Biochemist: What is the target, and where does the binder sit?

Structural biologist: It is a PE domain-containing protein from Pseudonocardiaceae, possibly just one domain of it. The site is a long helical surface, rich in leucine and alanine and bordered by polar residues. An 86-residue minibinder lays two helices along it.

Biochemist: The target sequence is: MAQLRDTGWQLTRLTGELTDLVALLAEHTGHHIQHPQGIICPADGATTEHLARACRELAALRHALDTAHTASRDYYTAISLLSPAGPDSLRPSP

The starting binder is: SIEEIIKKLEKLLKALKEVEEALKRIEKIFEEEYEELVKKKNKASEEEKKRIEEVLDELKELIEIFEVVRKRVEKYIRILEEIIKS

Structure prediction before any mutation:
């Protein structure tokens, strides 16, 4: 029981932290590469294609992480209801 | 109920597998770009080499971060699969 709850807590933290990291990476990648000032990127078609694919896959990853985070919170809430109850320890939100 | 918890675990497992697959696709994209930039560096002027090397360092760091993340996700997938079987 404690191991099941700890697993849920760890996954909730992991998916939340990864969501924040991916959002930061998507912001920097999109802003930096979409400024065609000629600062860093060699301007060619292969780089433009890789950028477009990266943006799509980062969006897909953010969605998948959000789904996993919600699912891990739901699991953590459910397993926490099986522990010895202090009414004040229960979270109604997820 | 135990059945409700198992359903939530199955939903979580499915979501984590989608995360793993998305991470694999992103890693592949960055690895492909890394290889393209290495080829460009070998043909570039000295000034261009400097810029390309900076981007290569950033890509390598990103690839390593995504690899670490993917391995942690894979670990939890294995843990959840073992829990569901028990």
């Amino acid at each position: 029981m404690a191991q099941l709850r700890d697993t849920g807590w760890q996954l909730t933290r992991l998916t939340g932290e990864l969501t924040d990291l991916v959002a930061l990476l998507a912001e920097h990648t999109g802003h930096h590469i979409q400024h065609p000032q000629g600062i860093i990127c060699p301007a060619d078609g292969a780089t433009t294609e890789h950028l477009a694919r990266a943006c799509r896959e980062l969006a897909a990853l953010r969605h998948a992480l959000d789904t996993a985070h919600t699912a891990s919170r739901d699991y953590y809430t459910a397993i926490s209801l099986l522990s010895p109850a202090g009414p004040d320890s229960l979270r109604p939100s997820p | 109920s135990i059945e409700e918890i198992i359903k939530k675990l199955e939903k979580l497992l499915k979501a984590l597998k989608e995360v793993e697959e998305a991470l694999k696709r992103i890693e592949k994209i960055f690895e492909e770009e890394y290889e393209e930039l290495v080829k460009k560096k070998n043909k570039a002027s000295e000034e261009e080499k400097k810029r390309i090397e900076e981007v290569l360092d950033e890509l390598k760091e990103l690839i390593e971060i995504f690899e670490v993340v993917r391995k942690r996700v894979e670990k939890y997938i294995r843990i959840l699969e073992e829990i569901i079987k028990s």

How are substitutions in the binder judged?

Structural biologist: Structures and outcomes alike are computed, not measured, with changes in binding reflecting how a prediction model rates each interface.

Biochemist: What about K11R/R25T/E33K, in the first helix? K11 grazes target A71, R25 forms a salt bridge with target E57, and E33 hydrogen-bonds to target T47 and H50.

Structural biologist: Computed binding goes down sharply. R11 stays peripheral, T25 touches E57 without the salt bridge, and K33 loses the hydrogen bonds. Those polar losses probably matter, though their effects can't be separated.

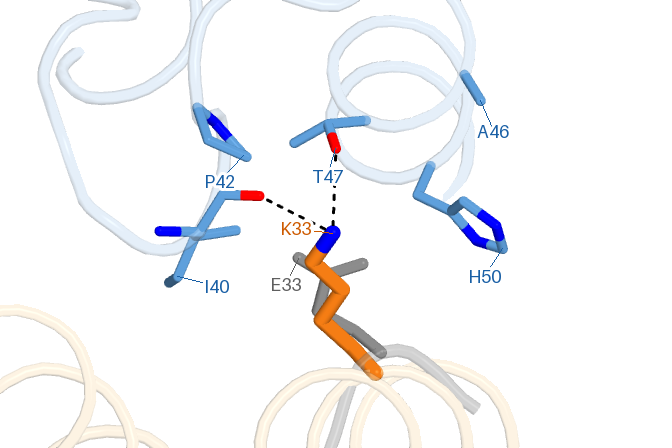
Binder E33K near target T47 and H50, with the old side chain gray, the new one orange and target residues blue. Dashes in these pictures mark polar contacts in a single prediction; the text goes by what most predictions agree on, which may be fewer bonds.

Biochemist: And A15L/R25N/I29R? A15 rests on target T67 and A68, R25 pairs with target E57, and I29 lies against target H50, R53, A54 and E57.

Structural biologist: It is a far poorer predicted binder, with no reliable placement on the target. Crowding, a lost salt bridge and repulsion from target R53 are possible causes, but there are no dependable contacts to check.

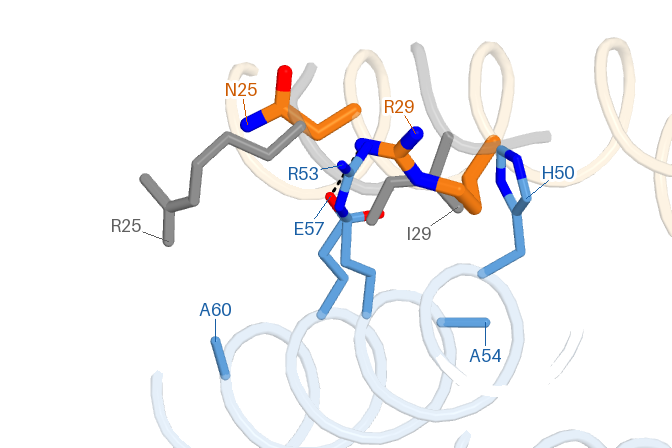
Binder I29R and R25N, with target H50, R53, A54 and E57.

Biochemist: What does V19Y do alone? V19 sits against target A64 and L65.

Structural biologist: Predicted binding falls steeply, and again the placement is uncertain. Tyrosine is probably too large for a spot where the helices approach closely.

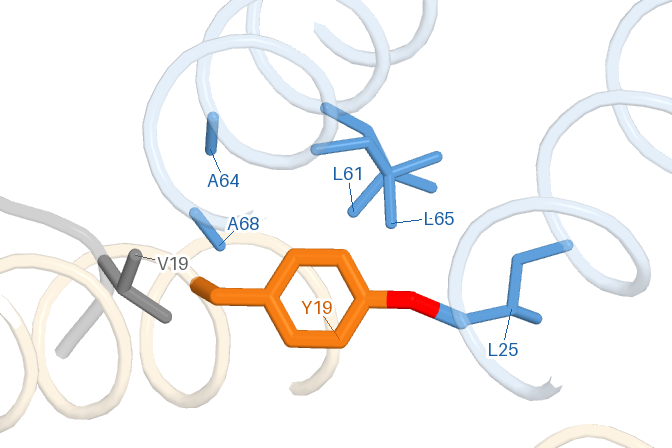
Binder V19Y, with target L61, A64, L65 and A68.

Biochemist: How about E33F, replacing the glutamate that hydrogen-bonds to target T47 and H50?

Structural biologist: It is a better predicted binder and becomes the current lead. F33 packs against target T47, H50 and L51, suggesting that covering this partly nonpolar patch more than repays the lost hydrogen bonds.

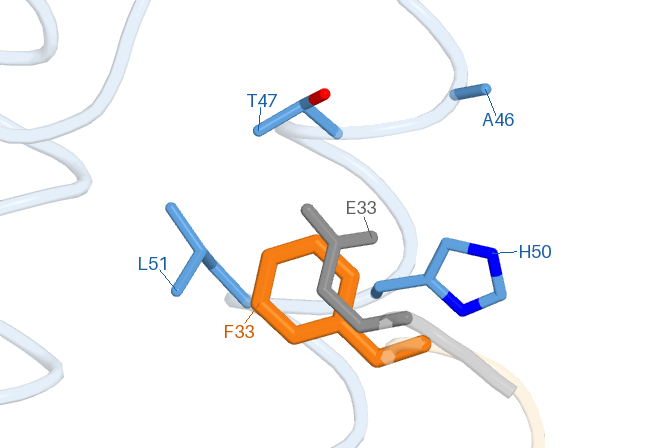
Binder E33F, with target A46, T47, H50 and L51.

Biochemist: On that lead, what about E18D? E18 only brushes target A64.

Structural biologist: Computed binding is about the same. D18 brushes A64 too, so neither acid seems to contribute much.

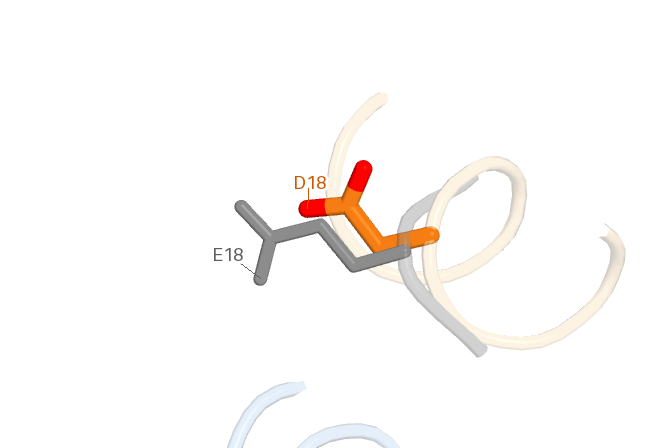
Binder E18D, with no target residue close enough to draw.

Biochemist: And E32D, shortening the salt-bridge partner of target R53?

Structural biologist: Predicted binding holds steady. D32 makes no lasting target contact, which suggests this bridge is dispensable. The current lead keeps E32.

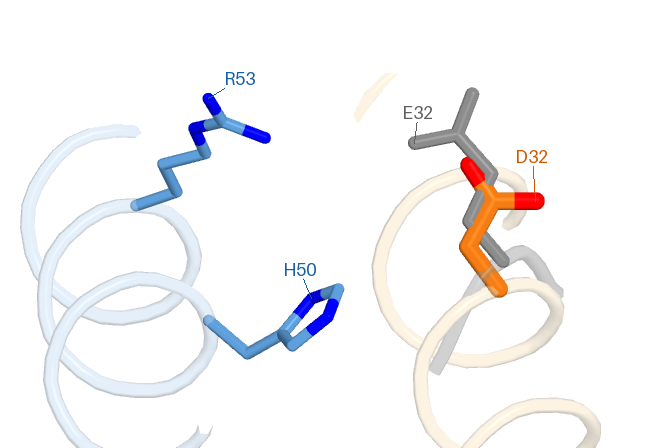
Binder E32D, with target H50 and R53.

Biochemist: What happens with I5L/L12W/I52V? I5 contacts target Y75, A78, I79 and L82, and L12 meets target A71, S72 and Y75. I52, in the second helix, touches target I40.

Structural biologist: Computed binding goes down. W12 additionally reaches target G8, L11 and T12, but L5 loses Y75, V52 loses I40, and binder L16 leaves target L11. The bulky tryptophan may disturb neighboring packing, though it isn't tested alone.

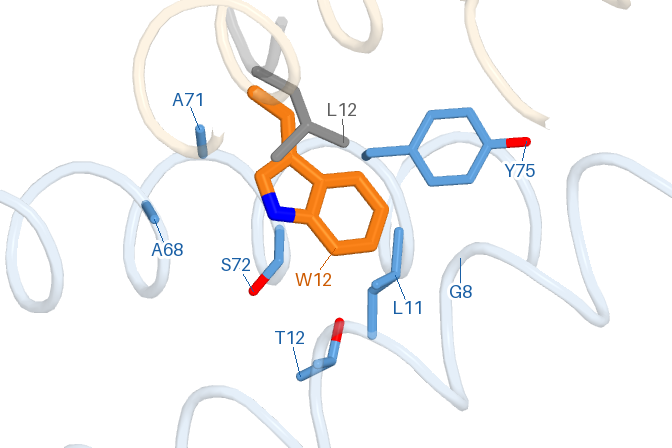
Binder L12W, with target G8, L11, T12, A71, S72 and Y75.

Biochemist: And R25M/Y76R? R25 pairs with target E57, while Y76, in the second helix, lies on target T7, Q10, L11 and L14.

Structural biologist: That variant is a poorer predicted binder. M25 touches E57 but cannot pair with its charge. R76 hydrogen-bonds to Q10 and still meets L11 and L14. Losing the salt bridge, the aromatic cover over those leucines, or both could explain it.

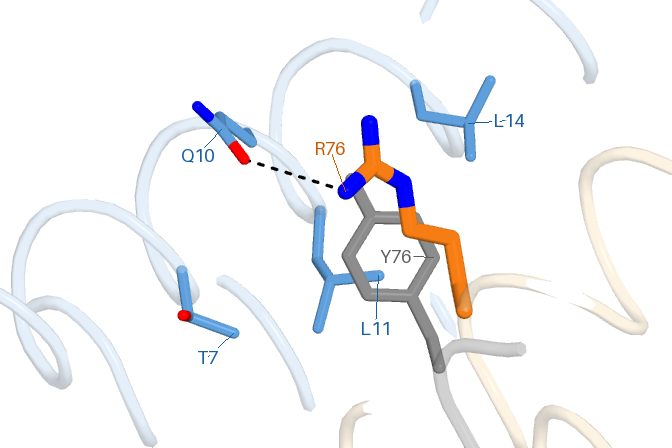
Binder Y76R, with target T7, Q10, L11 and L14.

Biochemist: What about V19A, at the valine facing target A64 and L65?

Structural biologist: There is little change in computed binding, so valine stays. A19 keeps the L65 contact, and binder L12 and L16 pick up target A68, while a few contacts elsewhere lapse. This position seems to tolerate shrinking much better than added bulk.

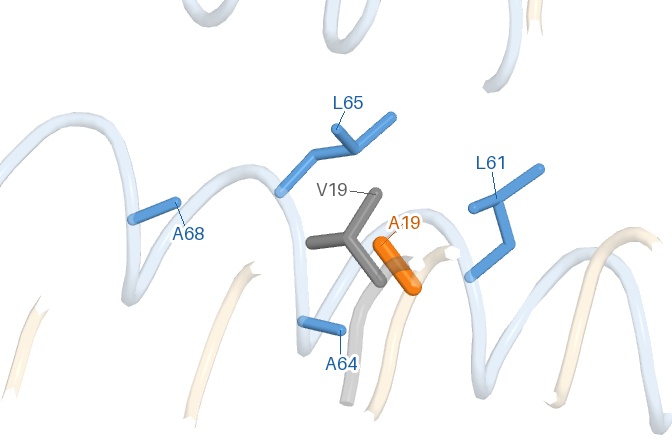
Binder V19A, with target L61, A64, L65 and A68.

Biochemist: How does E36H/V69M fare? E36 leans on target H50, and V69, in the second helix, on target L18.

Structural biologist: Computed binding goes up, and both substitutions join E33F in the current lead. H36 keeps H50 and hydrogen-bonds to target T47, while M69 spans target L18, L21 and V22. Flexible methionine plausibly fills that hydrophobic patch better, but either substitution could be responsible.

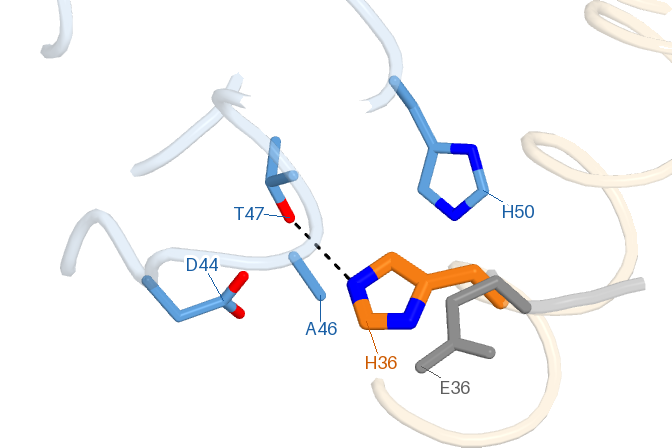
Binder E36H, with target D44, A46, T47 and H50.

Biochemist: And K8Q/F30I/E32I? K8 runs along target D74, Y75 and A78, F30 covers target A54, and E32 pairs with target R53.

Structural biologist: The result is a poorer predicted binder. Q8 loses A78, I30 has no stable target contact, and I32 merely skims target H50. Since E32D gives up the same bridge harmlessly, lost packing at 8 or 30 is a plausible cause.

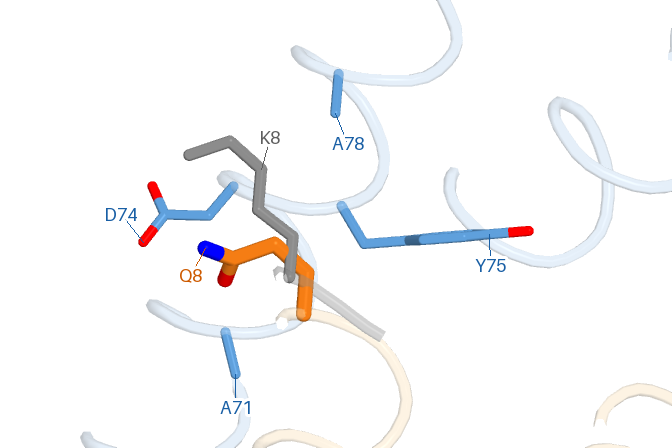
Binder K8Q, with target D74, Y75 and A78.

Biochemist: What about L12F/I29E/E58V? L12 touches target A71, S72 and Y75, and I29 target R53, A54 and E57. E58, in the second helix, hydrogen-bonds to target H28.

Structural biologist: Predicted binding drops. F12 gains target L11, T15 and A68 but loses Y75, and binder L16 again leaves target L11. E29 puts a negative charge beside target E57, and V58 gives up the hydrogen bond. Each could contribute.

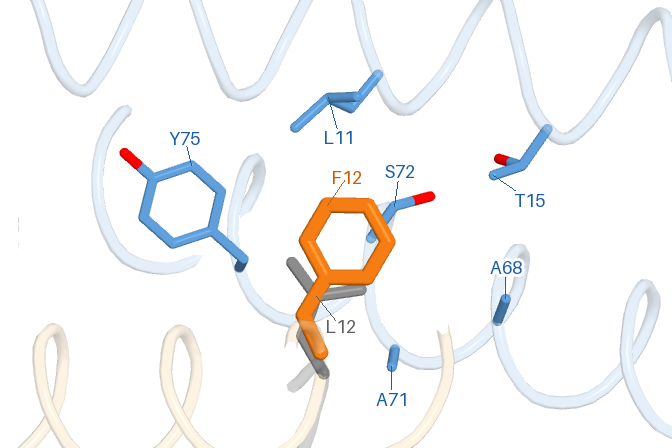
Binder L12F, with target L11, T15, A68, A71, S72 and Y75.

Biochemist: And I5V/H36D? I5 sits among target Y75, A78, I79 and L82, while H36 hydrogen-bonds to target T47 and rests on H50.

Structural biologist: Computed binding hardly moves, and the current lead stands. V5 keeps the same partners, and D36 hydrogen-bonds to H50 instead. Preserved packing and an alternative polar contact may be enough.

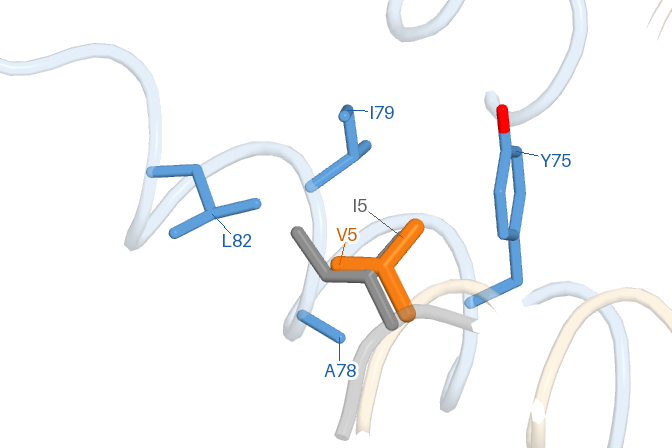
Binder I5V, with target Y75, A78, I79 and L82.

Biochemist: What comes of A15Q/F33T/I79M? A15 meets target T67 and A68, F33 covers target T47, H50 and L51, and the binder's I79 grazes target T7.

Structural biologist: It is a comparable predicted binder and isn't carried forward. Q15 keeps its partners, T33 retains only H50, and M79 settles against T7. Gains elsewhere may offset the loss of the ring at 33.

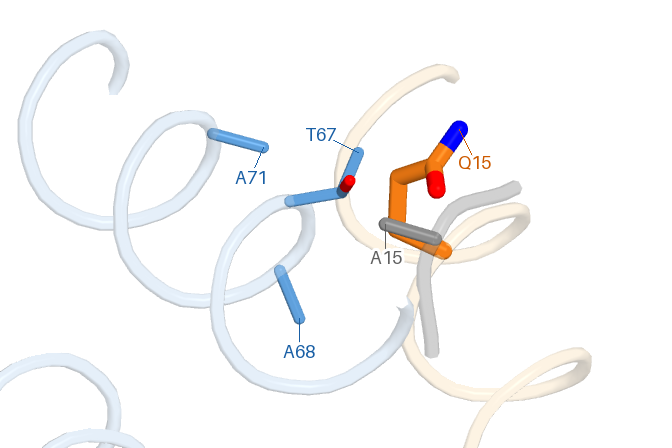
Binder A15Q, with target T67, A68 and A71.

Biochemist: How about K7R/I29A/L62I? K7 has no regular target partner, I29 touches target R53, A54 and E57, and L62, in the second helix, only just reaches target L25.

Structural biologist: This is a better predicted binder, and all three enter the current lead. R7 stays off the interface, A29 keeps only R53, and I62 packs against L25. Binder L12, I65 and F66 also gain target L11, L21 and L61, respectively. A smaller residue at 29 and a reshaped one at 62 may let the helices seat better, though neither is isolated.

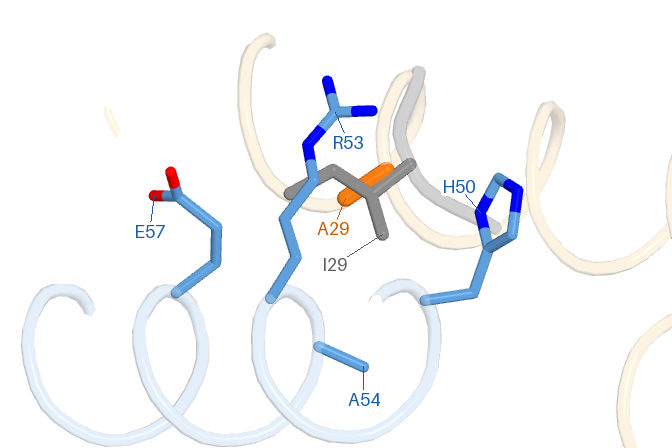
Binder I29A, with target H50, R53, A54 and E57.

Biochemist: And I52Y/I65F? I52 now brushes target I39, and I65 lies on target L21.

Structural biologist: Computed binding goes down. Y52 meets target I40, and F65 touches target L21 and L25. These added contacts don't explain the decline.

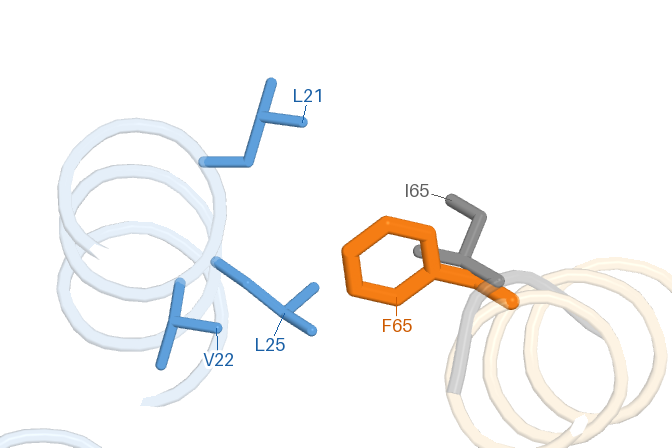
Binder I65F, with target L21, V22 and L25.

Biochemist: What about E21R/S45G? Neither E21, in the first helix, nor S45, in the loop, consistently touches the target.

Structural biologist: Predicted binding is essentially unchanged, and neither is kept. R21 and G45 also stay clear of the target, which probably explains it.

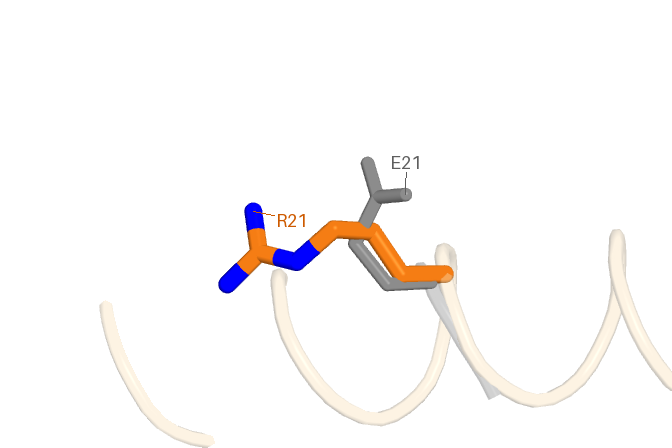
Binder E21R, with no target residue close enough to draw.

Biochemist: And E21R/K28R? E21 is off the interface, and K28 skims target R53.

Structural biologist: Computed binding stays level with the current lead. R21 finds no partner and R28 still only skims R53, as might be expected at the rim. A new hydrogen bond from binder R51 to the backbone of target Q37 brings no evident benefit.

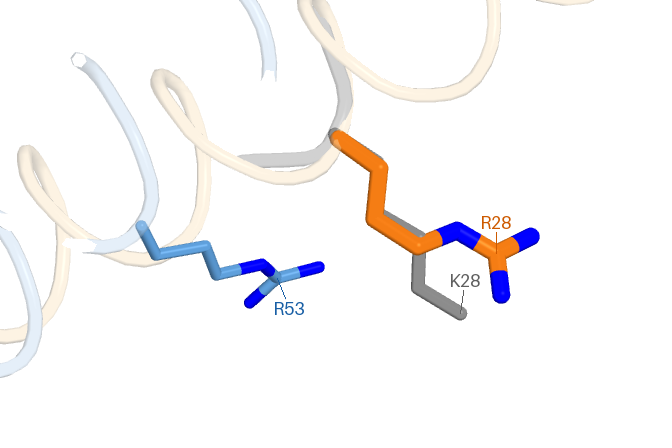
Binder K28R, with target R53.

Biochemist: What does E18D do on this lead, where E18 still grazes target A64?

Structural biologist: Again predicted binding is about the same, so glutamate stays. D18 makes the same glancing contact, apparently too marginal to matter.

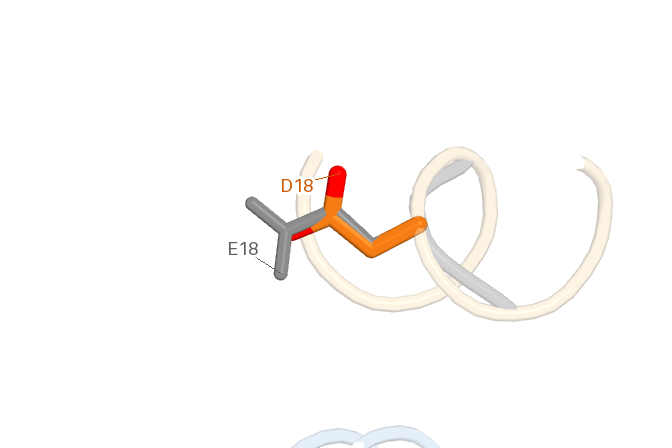
Binder E18D, with no target residue near enough to show.

Biochemist: Which design comes out best overall?

Structural biologist: The one carrying K7R/I29A/E33F/E36H/L62I/V69M. It is a far better predicted binder than the start, with a confidently modelled interface.

Its sequence is: SIEEIIRKLEKLLKALKEVEEALKRIEKAFEEFYEHLVKKKNKASEEEKKRIEEVLDELKEIIEIFEVMRKRVEKYIRILEEIIKS

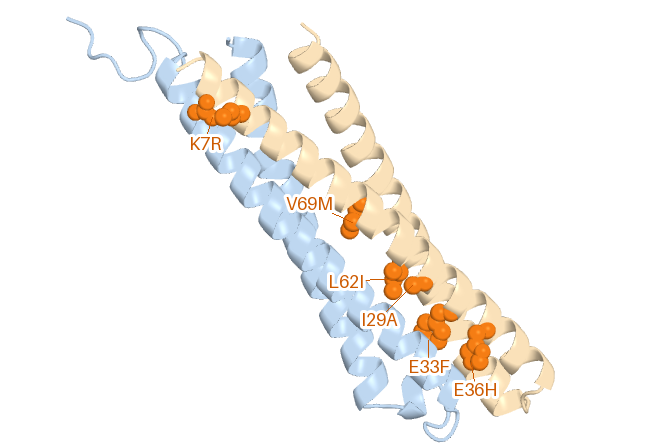
The final complex, with the target pale blue, the binder pale orange and side chains that differ from the start as orange spheres.

Biochemist: So what does this target want from a binder?

Structural biologist: The predictions favor a long, closely fitted hydrophobic face. On the binder's first helix, that means aliphatic residues at 5 and 12 near target Y75, a small one at 19 against target L65, and L23, I26 and F30 over the stretch around target L58 and L61. Alanine suits 29 in the combination tried. Phenylalanine at 33, against target H50 and L51, is the only isolated gain, although threonine is tolerated alongside other substitutions. On the second helix, I62, I65, F66 and M69 cover target L18, L21, V22 and L25, while Y76 covers target L11 and L14.

Along the polar edge, the predictions favor keeping binder R25 opposite target E57: every variant replacing it fares worse, though each has other substitutions too. Hydrogen-bonding side chains fit at 36, by target T47 and H50, and at 58, by target H28. Binder positions 18, 21, 28, 32 and 45 tolerate at least some change.

The clearest thing to avoid is a large ring at binder position 19. Combined substitutions also cast doubt on aromatics at 12, 52 and 65, and on either charge at 29. Reaching more target residues does not by itself raise predicted binding.